The target is restriction endonuclease subunit S from Lactobacillus delbrueckii.

Target sequence: WEWVRLGDVTRILMGQAPKGDTVSSNKENGIEFHQGKTFFGPKVIQRSDKYTSQDNKIIDAGTIVMAVRAPVGNVNLCDRKIYIGRGLAGIKPLKSGVNLLYLYNYLLTRKTHFESQATGSTFKAINGKIIENEVVPLPPLA

Starting nanobody, numbered sequentially along the chain: DVQLQESGGGLVQAGGSLRLSCAASGSILDFLSIGWWRQAPGKEREFVARIILGEDTELADSVKGRFTISIDSAENTLALQMNRLKPEDTAVYYCFALGAEAYWGQGTQVTVSS

Modelled complex:
């Protein structure tokens, strides 16, 4: 088994709050927006009640979504295009490098580890560097 | 290495029905999520329906009451039954599966004439 940096086998996108005037509850006005983990399901992210016309923080199907602001480290799978806000990061395996469901199940075990790395005074958070530097054991090919 | 192949598209008058089918090269029951998306000309691809294994089925609000999604495990296919079709349902319909990665089919055209 080989241990690798998460940032070396995935593309990581840190979310960003959209401008307030781009956000509405009308699905005709943009793409489904998730500020944080409110709509996490048992495994797959459920539909939110907000939409944004902003397009700079969109993730696609095949992405793991992680809560990065208190509470930290919860993960869900994303099966569609969504916009992610400041409370979320997207972690998408690079082509043919890492099995998505393997990585998801591994990250489920890492919540306490990410919580221990959270910093801040009022609302603890983790940044992209913490996520990128997470070490992941990769099983042998096949 | 998973392949998805849609079939059953075509031309239908408004109010009519079509049944789409998606065949998978691996077992459909091995996917976490499997479903249907569609793309109308000049629009972004949008969600239609999905089955999350071990969880609830979900349909887009625009198709609730008209479309039904199901798995035929004996045939290893995903189906989308489309009833009371409207011109706004005209799109290319894509089969989608989430497993080791995200997999997409090639799409099948559905055209609903008024």
């Amino acid at each position: 088994w080989e241990w690798v940096r998460l940032g070396d086998v995935t593309r990581i996108l840190m979310g960003q709050a959209p401008k307030g005037d781009t956000v509405s509850s009308n699905k005709e006005n943009g793409i489904e927006f998730h500020q944080g983990k409110t709509f996490f399901g048992p495994k797959v992210i459920q539909r939110s009640d907000k939409y944004t016309s902003q397009d700079n923080k969109i993730i696609d199907a095949g992405t793991i979504v992680m809560a990065v602001r208190a509470p930290v480290g919860n993960v869900n799978l994303c099966d569609r295009k969504i916009y992610i806000g400041r409370g979320l990061a997207g972690i998408k395996p690079l082509k043919s490098g890492v099995n998505l469901l393997y990585l998801y199940n591994y990250l489920l075990t890492r919540k306490t580890h990410f919580e221990s790395q959270a910093t801040g005074s009022t609302f603890k958070a983790i940044n992209g560097k913490i996520i990128e530097n997470e070490v992941v054991p990769l099983p042998p090919l096949a | 290495d998973v392949q998805l192949q849609e079939s059953g598209g075509g031309l239908v008058q408004a109010g009519g029905s079509l049944r789409l089918s998606c065949a998978a090269s691996g077992s459909i029951l091995d996917f976490l999520s499997i479903g249907w998306w569609r793309q109308a000309p000049g629009k972004e691809r949008e969600f239609v329906a999905r089955i999350i294994l071990g969880e609830d089925t979900e349909l887009a609000d625009s198709v609730k009451g008209r479309f039904t999604i199901s798995i035929d495990s004996a045939e290893n296919t995903l189906a989308l039954q489309m009833n009371r079709l409207k011109p706004e349902d005209t799109a290319v319909y894509y089969c989608f599966a989430l497993g080791a990665e995200a997999y997409w089919g090639q799409g099948t055209q559905v055209t609903v004439s008024s």

All structures and effects on binding described here are computed predictions, not measurements.

## Variant 1: position 102

Q: Relative to the starting design, does A to L at position 102 give a tighter or a looser binder?

A: Far looser, as predicted. A102 in the binder's CDR3 loop rests against target A61, and with leucine no reliable binding pose emerges. The spot may lack room for so long a side chain.

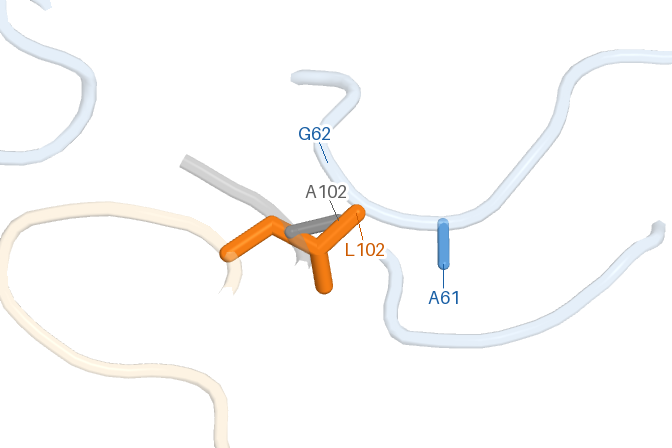
A to L at position 102, with the old side chain gray, the new one orange, and target A61 and G62 blue. Dashes in these pictures mark polar contacts in a single prediction; the text follows the consensus of the predictions, so the two can differ.

## Variant 2: position 100

Q: Is A to V at position 100 better, worse or the same for binding?

A: Much worse, by prediction. Binder A100, in CDR3, makes a backbone-to-backbone hydrogen bond with target L100, whereas the valine variant has no dependable pose. Branching so near the backbone might disturb that pairing.

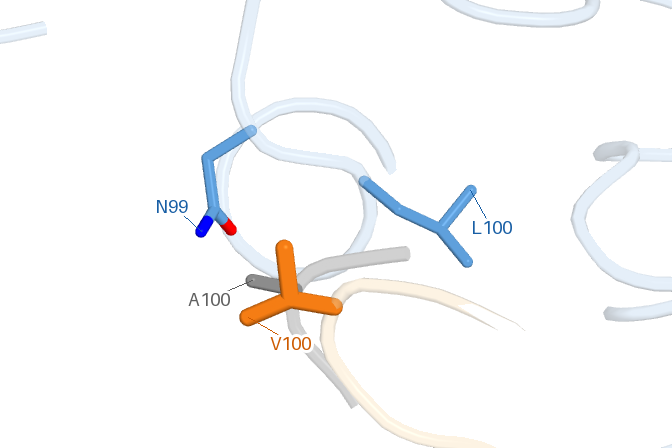
A to V at position 100, beside target N99 and L100.

## Variant 3: positions 50 and 100

Q: Are R to K at position 50 and A to G at position 100 tolerated without loss of affinity?

A: Yes, and predicted affinity even improves, making this the running best. In CDR2, lysine keeps arginine's salt bridge to target D79 but not its packing there, and still lies near the like-charged target R80. Glycine keeps the backbone bond to target L100. The contacts do not explain the gain, and neither mutation can be credited alone.

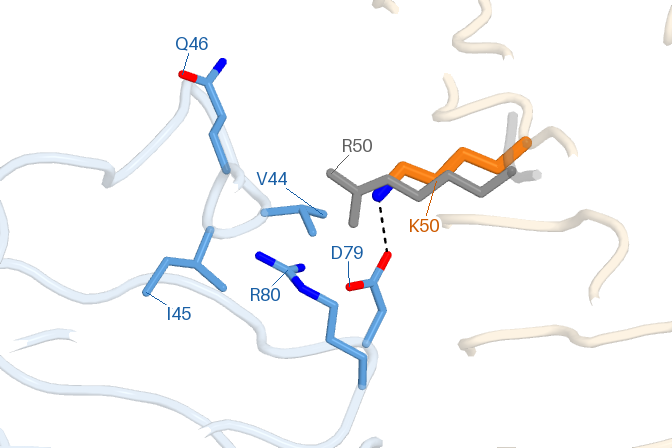
R to K at position 50, with target V44, D79 and R80 among its neighbors.

## Variant 4: positions 55 and 56

Q: At a best estimate, do E to I at position 55 and D to S at position 56 strengthen, weaken or preserve binding?

A: They strengthen it, by this computed estimate, and both CDR2 mutations carry forward. Binder E55 lies against target P42, while isoleucine also reaches target K43. Position 56 makes no lasting contact either way. Added nonpolar packing may help, as may shedding two negative charges.

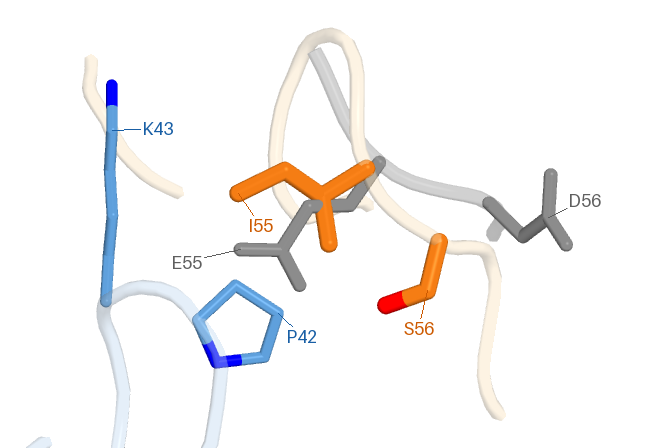
E to I at position 55 and D to S at position 56, with target P42 and K43.

## Variant 5: position 30

Q: What is the predicted effect of D to A at position 30 on binding?

A: Neutral. Binder D30, in CDR1, only grazes target L101, and alanine has no steady partner, so there seems little to lose. The running best keeps D30.

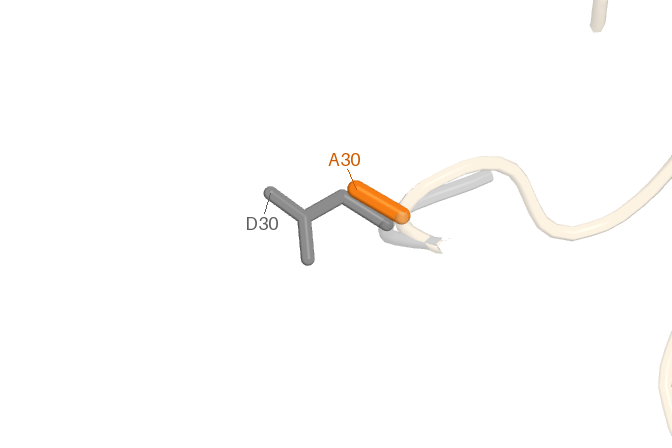
D to A at position 30, with no target residue near enough to draw.

## Variant 6: position 100

Q: True or false: G to S at position 100 would outperform the running best.

A: False, it is predicted to underperform by a wide margin. Glycine pairs its backbone with target L100, but the serine variant cannot be placed confidently. Even a small polar side chain appears to suit this spot poorly.

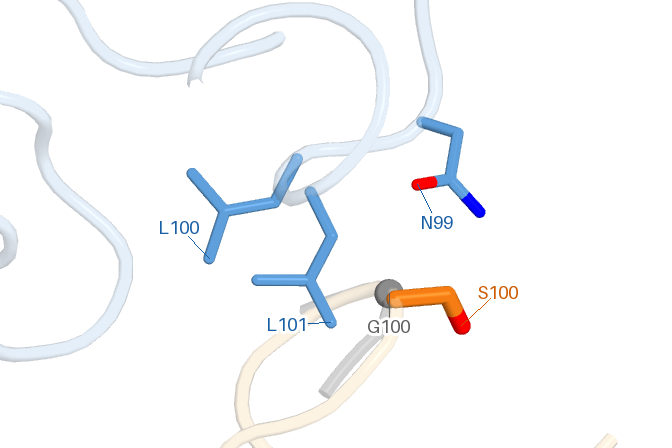
G to S at position 100, with target N99, L100 and L101.

## Variant 7: position 98

Q: Relative to the running best, does L to G at position 98 give a tighter or a looser binder?

A: Much looser, as modelled. Binder L98, in CDR3, nestles against target D79 and L100. Glycine removes that side chain and leaves no convincing pose, suggesting that the leucine is a hydrophobic anchor.

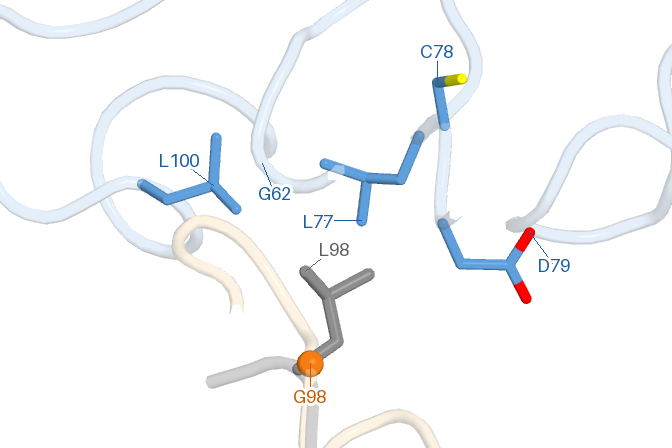
L to G at position 98, overlaid on the earlier pose, with target L77, D79 and L100.

## Variant 8: positions 98 and 100

Q: Is L to Q at position 98 with G to D at position 100 better, worse or the same as the running best?

A: Far worse, by prediction. The original residues both engage target L100, and the variant finds no reliable pose. Polar and charged groups are probably costly to bury beside that leucine, though either mutation could be responsible.

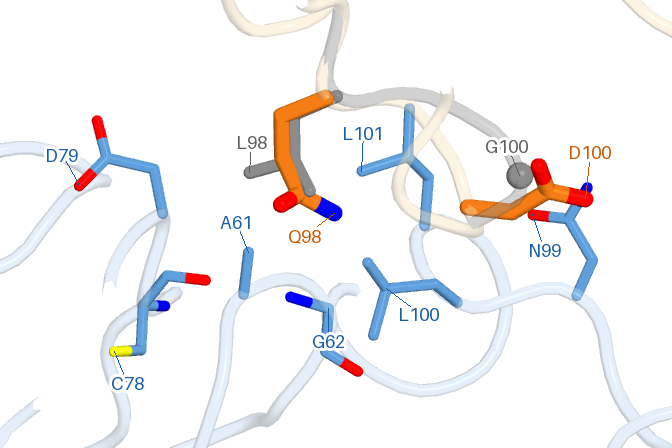
L to Q at position 98 and G to D at position 100, overlaid on the earlier pose, with target D79, N99 and L100.

## Variant 9: position 32

Q: Is L to P at position 32 tolerated without loss of affinity?

A: Yes, and predicted affinity improves greatly, giving a new running best. In CDR1, proline keeps leucine's contacts with target K43, L77 and L101 but gives up V44. Binder S33 now packs against and hydrogen-bonds to target D79, binder L53 gains target K43, and binder I55 leaves target P42 and K43. Proline restricts the backbone, which may hold the loop in a shape that presents S33 to the target.

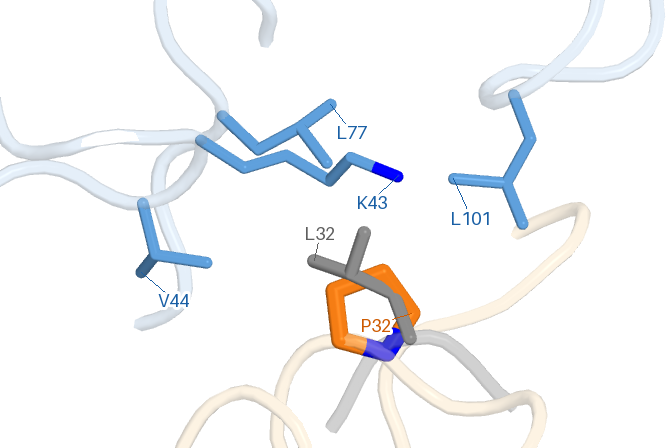
L to P at position 32, with target K43, V44, L77 and L101.

## Variant 10: positions 53 and 102

Q: Do L to F at position 53 and A to V at position 102 strengthen, weaken or preserve binding?

A: They preserve it, by the computed estimate, and neither is kept. In CDR2, phenylalanine loses leucine's contacts with target P42 and K43, while valine meets target A61 as alanine does. The lost contacts may be dispensable, unless the two mutations offset each other.

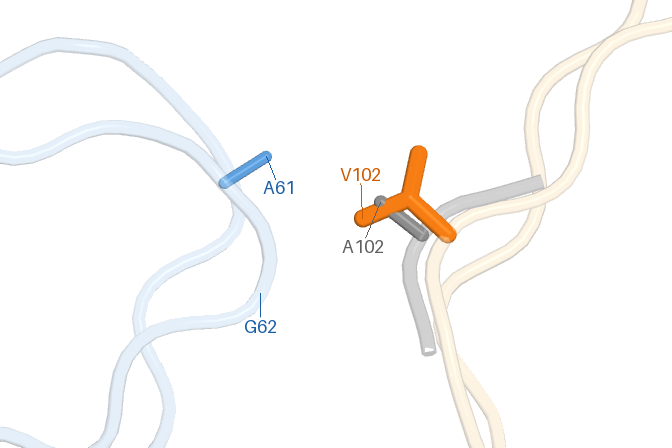
A to V at position 102, beside target A61 and G62.

## Variant 11: position 30

Q: What is the expected effect of D to Y at position 30 on binding?

A: Neutral. Aspartate just brushes target L101, and tyrosine, despite its size, finds no stable contact. The position appears peripheral, and binder D30 stays.

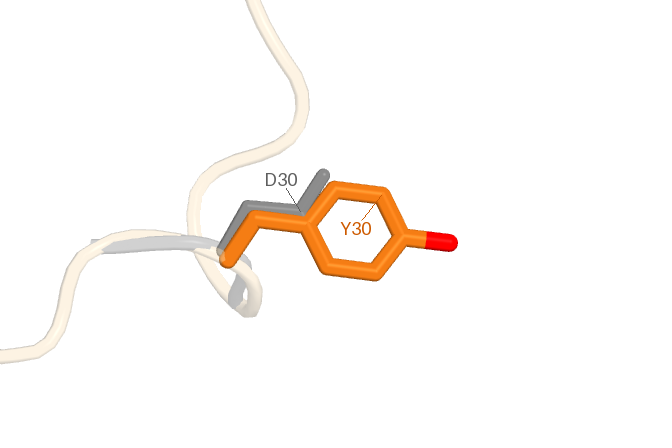
D to Y at position 30, with no target residue within drawing range.

## Variant 12: positions 96 and 100

Q: True or false: F to Y at position 96 with G to A at position 100 would outperform the running best.

A: False, it is predicted to underperform. In CDR3, tyrosine covers target A61 and D79 as phenylalanine does. Alanine keeps the backbone bond and adds contact with target N99. Binder I55 regains target P42, while binder L53 loses target K43. The added hydroxyl or methyl may fit poorly, but the contacts do not say which.

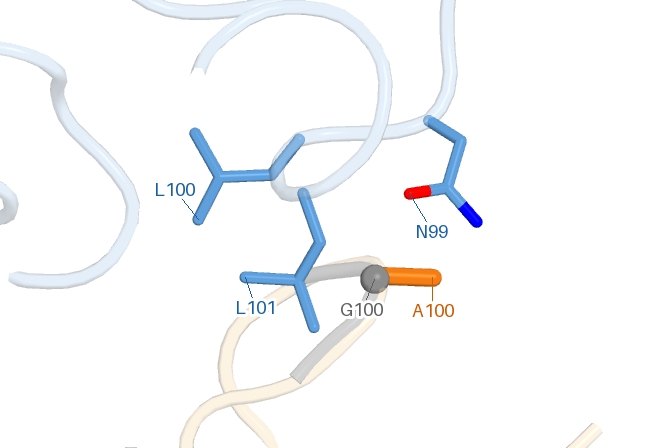
G to A at position 100, with target N99, L100 and L101.

## Variant 13: positions 52 and 53

Q: Do I to L at position 52 and L to Q at position 53 give a tighter or a looser binder?

A: Neither; predicted affinity roughly matches the running best, which stays. Leucine takes over isoleucine's nonpolar contact with target V44. Glutamine lets go of target P42 and K43, while binder I55 picks up P42, perhaps compensating.

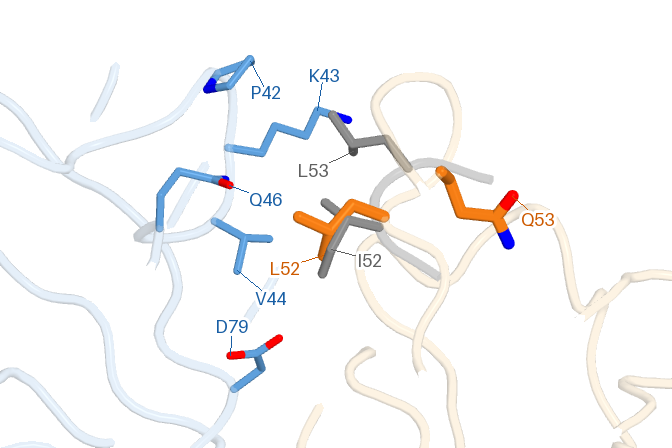
I to L at position 52 and L to Q at position 53, with target P42, K43 and V44.

## Variant 14: positions 32 and 98

Q: Is P to E at position 32 with L to N at position 98 better, worse or the same for binding?

A: Much worse, as computed, with no trustworthy pose. Binder P32 and L98 together cover target L77, L100 and L101. A charge and an amide probably suit this greasy patch badly, though their effects cannot be separated.

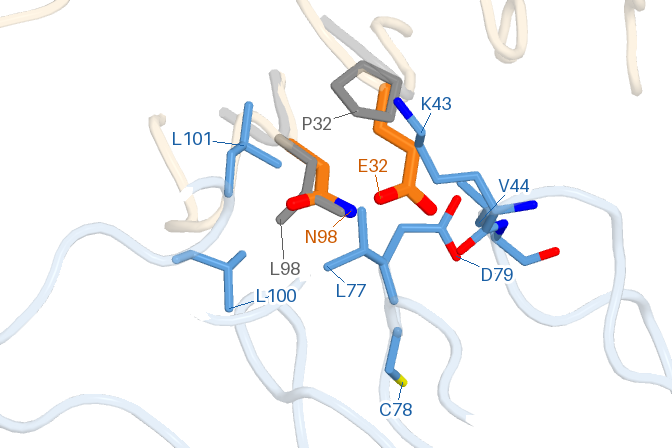
P to E at position 32 and L to N at position 98, overlaid on the earlier pose, with target L77, L100 and L101.

## Variant 15: position 100

Q: Is G to W at position 100 tolerated without loss of affinity?

A: No, predicted affinity falls. Tryptophan retains the backbone bond to target L100 and adds packing on target N99, so the contacts do not explain the loss. Size alone is an unlikely reason, since the smaller valine and serine lose the pose in earlier backgrounds. Glycine's backbone freedom may be what matters.

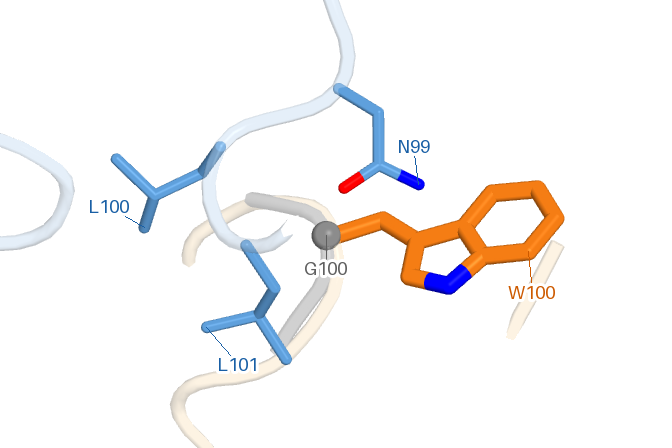
G to W at position 100, with target N99, L100 and L101.

## The overall best

Variant 9 is the best design, predicted to bind far better than the start. It carries L to P at position 32, R to K at 50, E to I at 55, D to S at 56 and A to G at 100.

Final sequence: DVQLQESGGGLVQAGGSLRLSCAASGSILDFPSIGWWRQAPGKEREFVAKIILGISTELADSVKGRFTISIDSAENTLALQMNRLKPEDTAVYYCFALGGEAYWGQGTQVTVSS

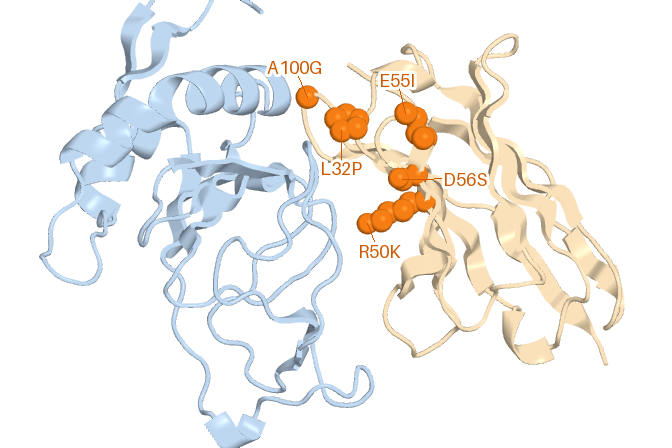
The final complex, with the target pale blue, the binder pale orange, and side chains that differ from the start as orange spheres.

## What this target wants

The predictions favor nonpolar cover for target L77, L100 and L101, supplied by proline at binder position 32 and leucine at 98, with glycine at 100 pairing backbone to backbone. Target D79 takes a hydrogen bond from binder S33 and a salt bridge from binder K50. Binder F96 and A102 rest on target A61, and an aliphatic residue at 52 meets target V44. In the framework, binder W37 lies against target R80 and binder D61 forms a salt bridge with target K27, though neither is tested by mutation.

Binder positions 30 and 53 appear permissive. The predictions disfavor leucine at 102, every replacement tried for glycine at 100, removal of the side chain at 98, and combinations that put polar residues on the target's leucine patch.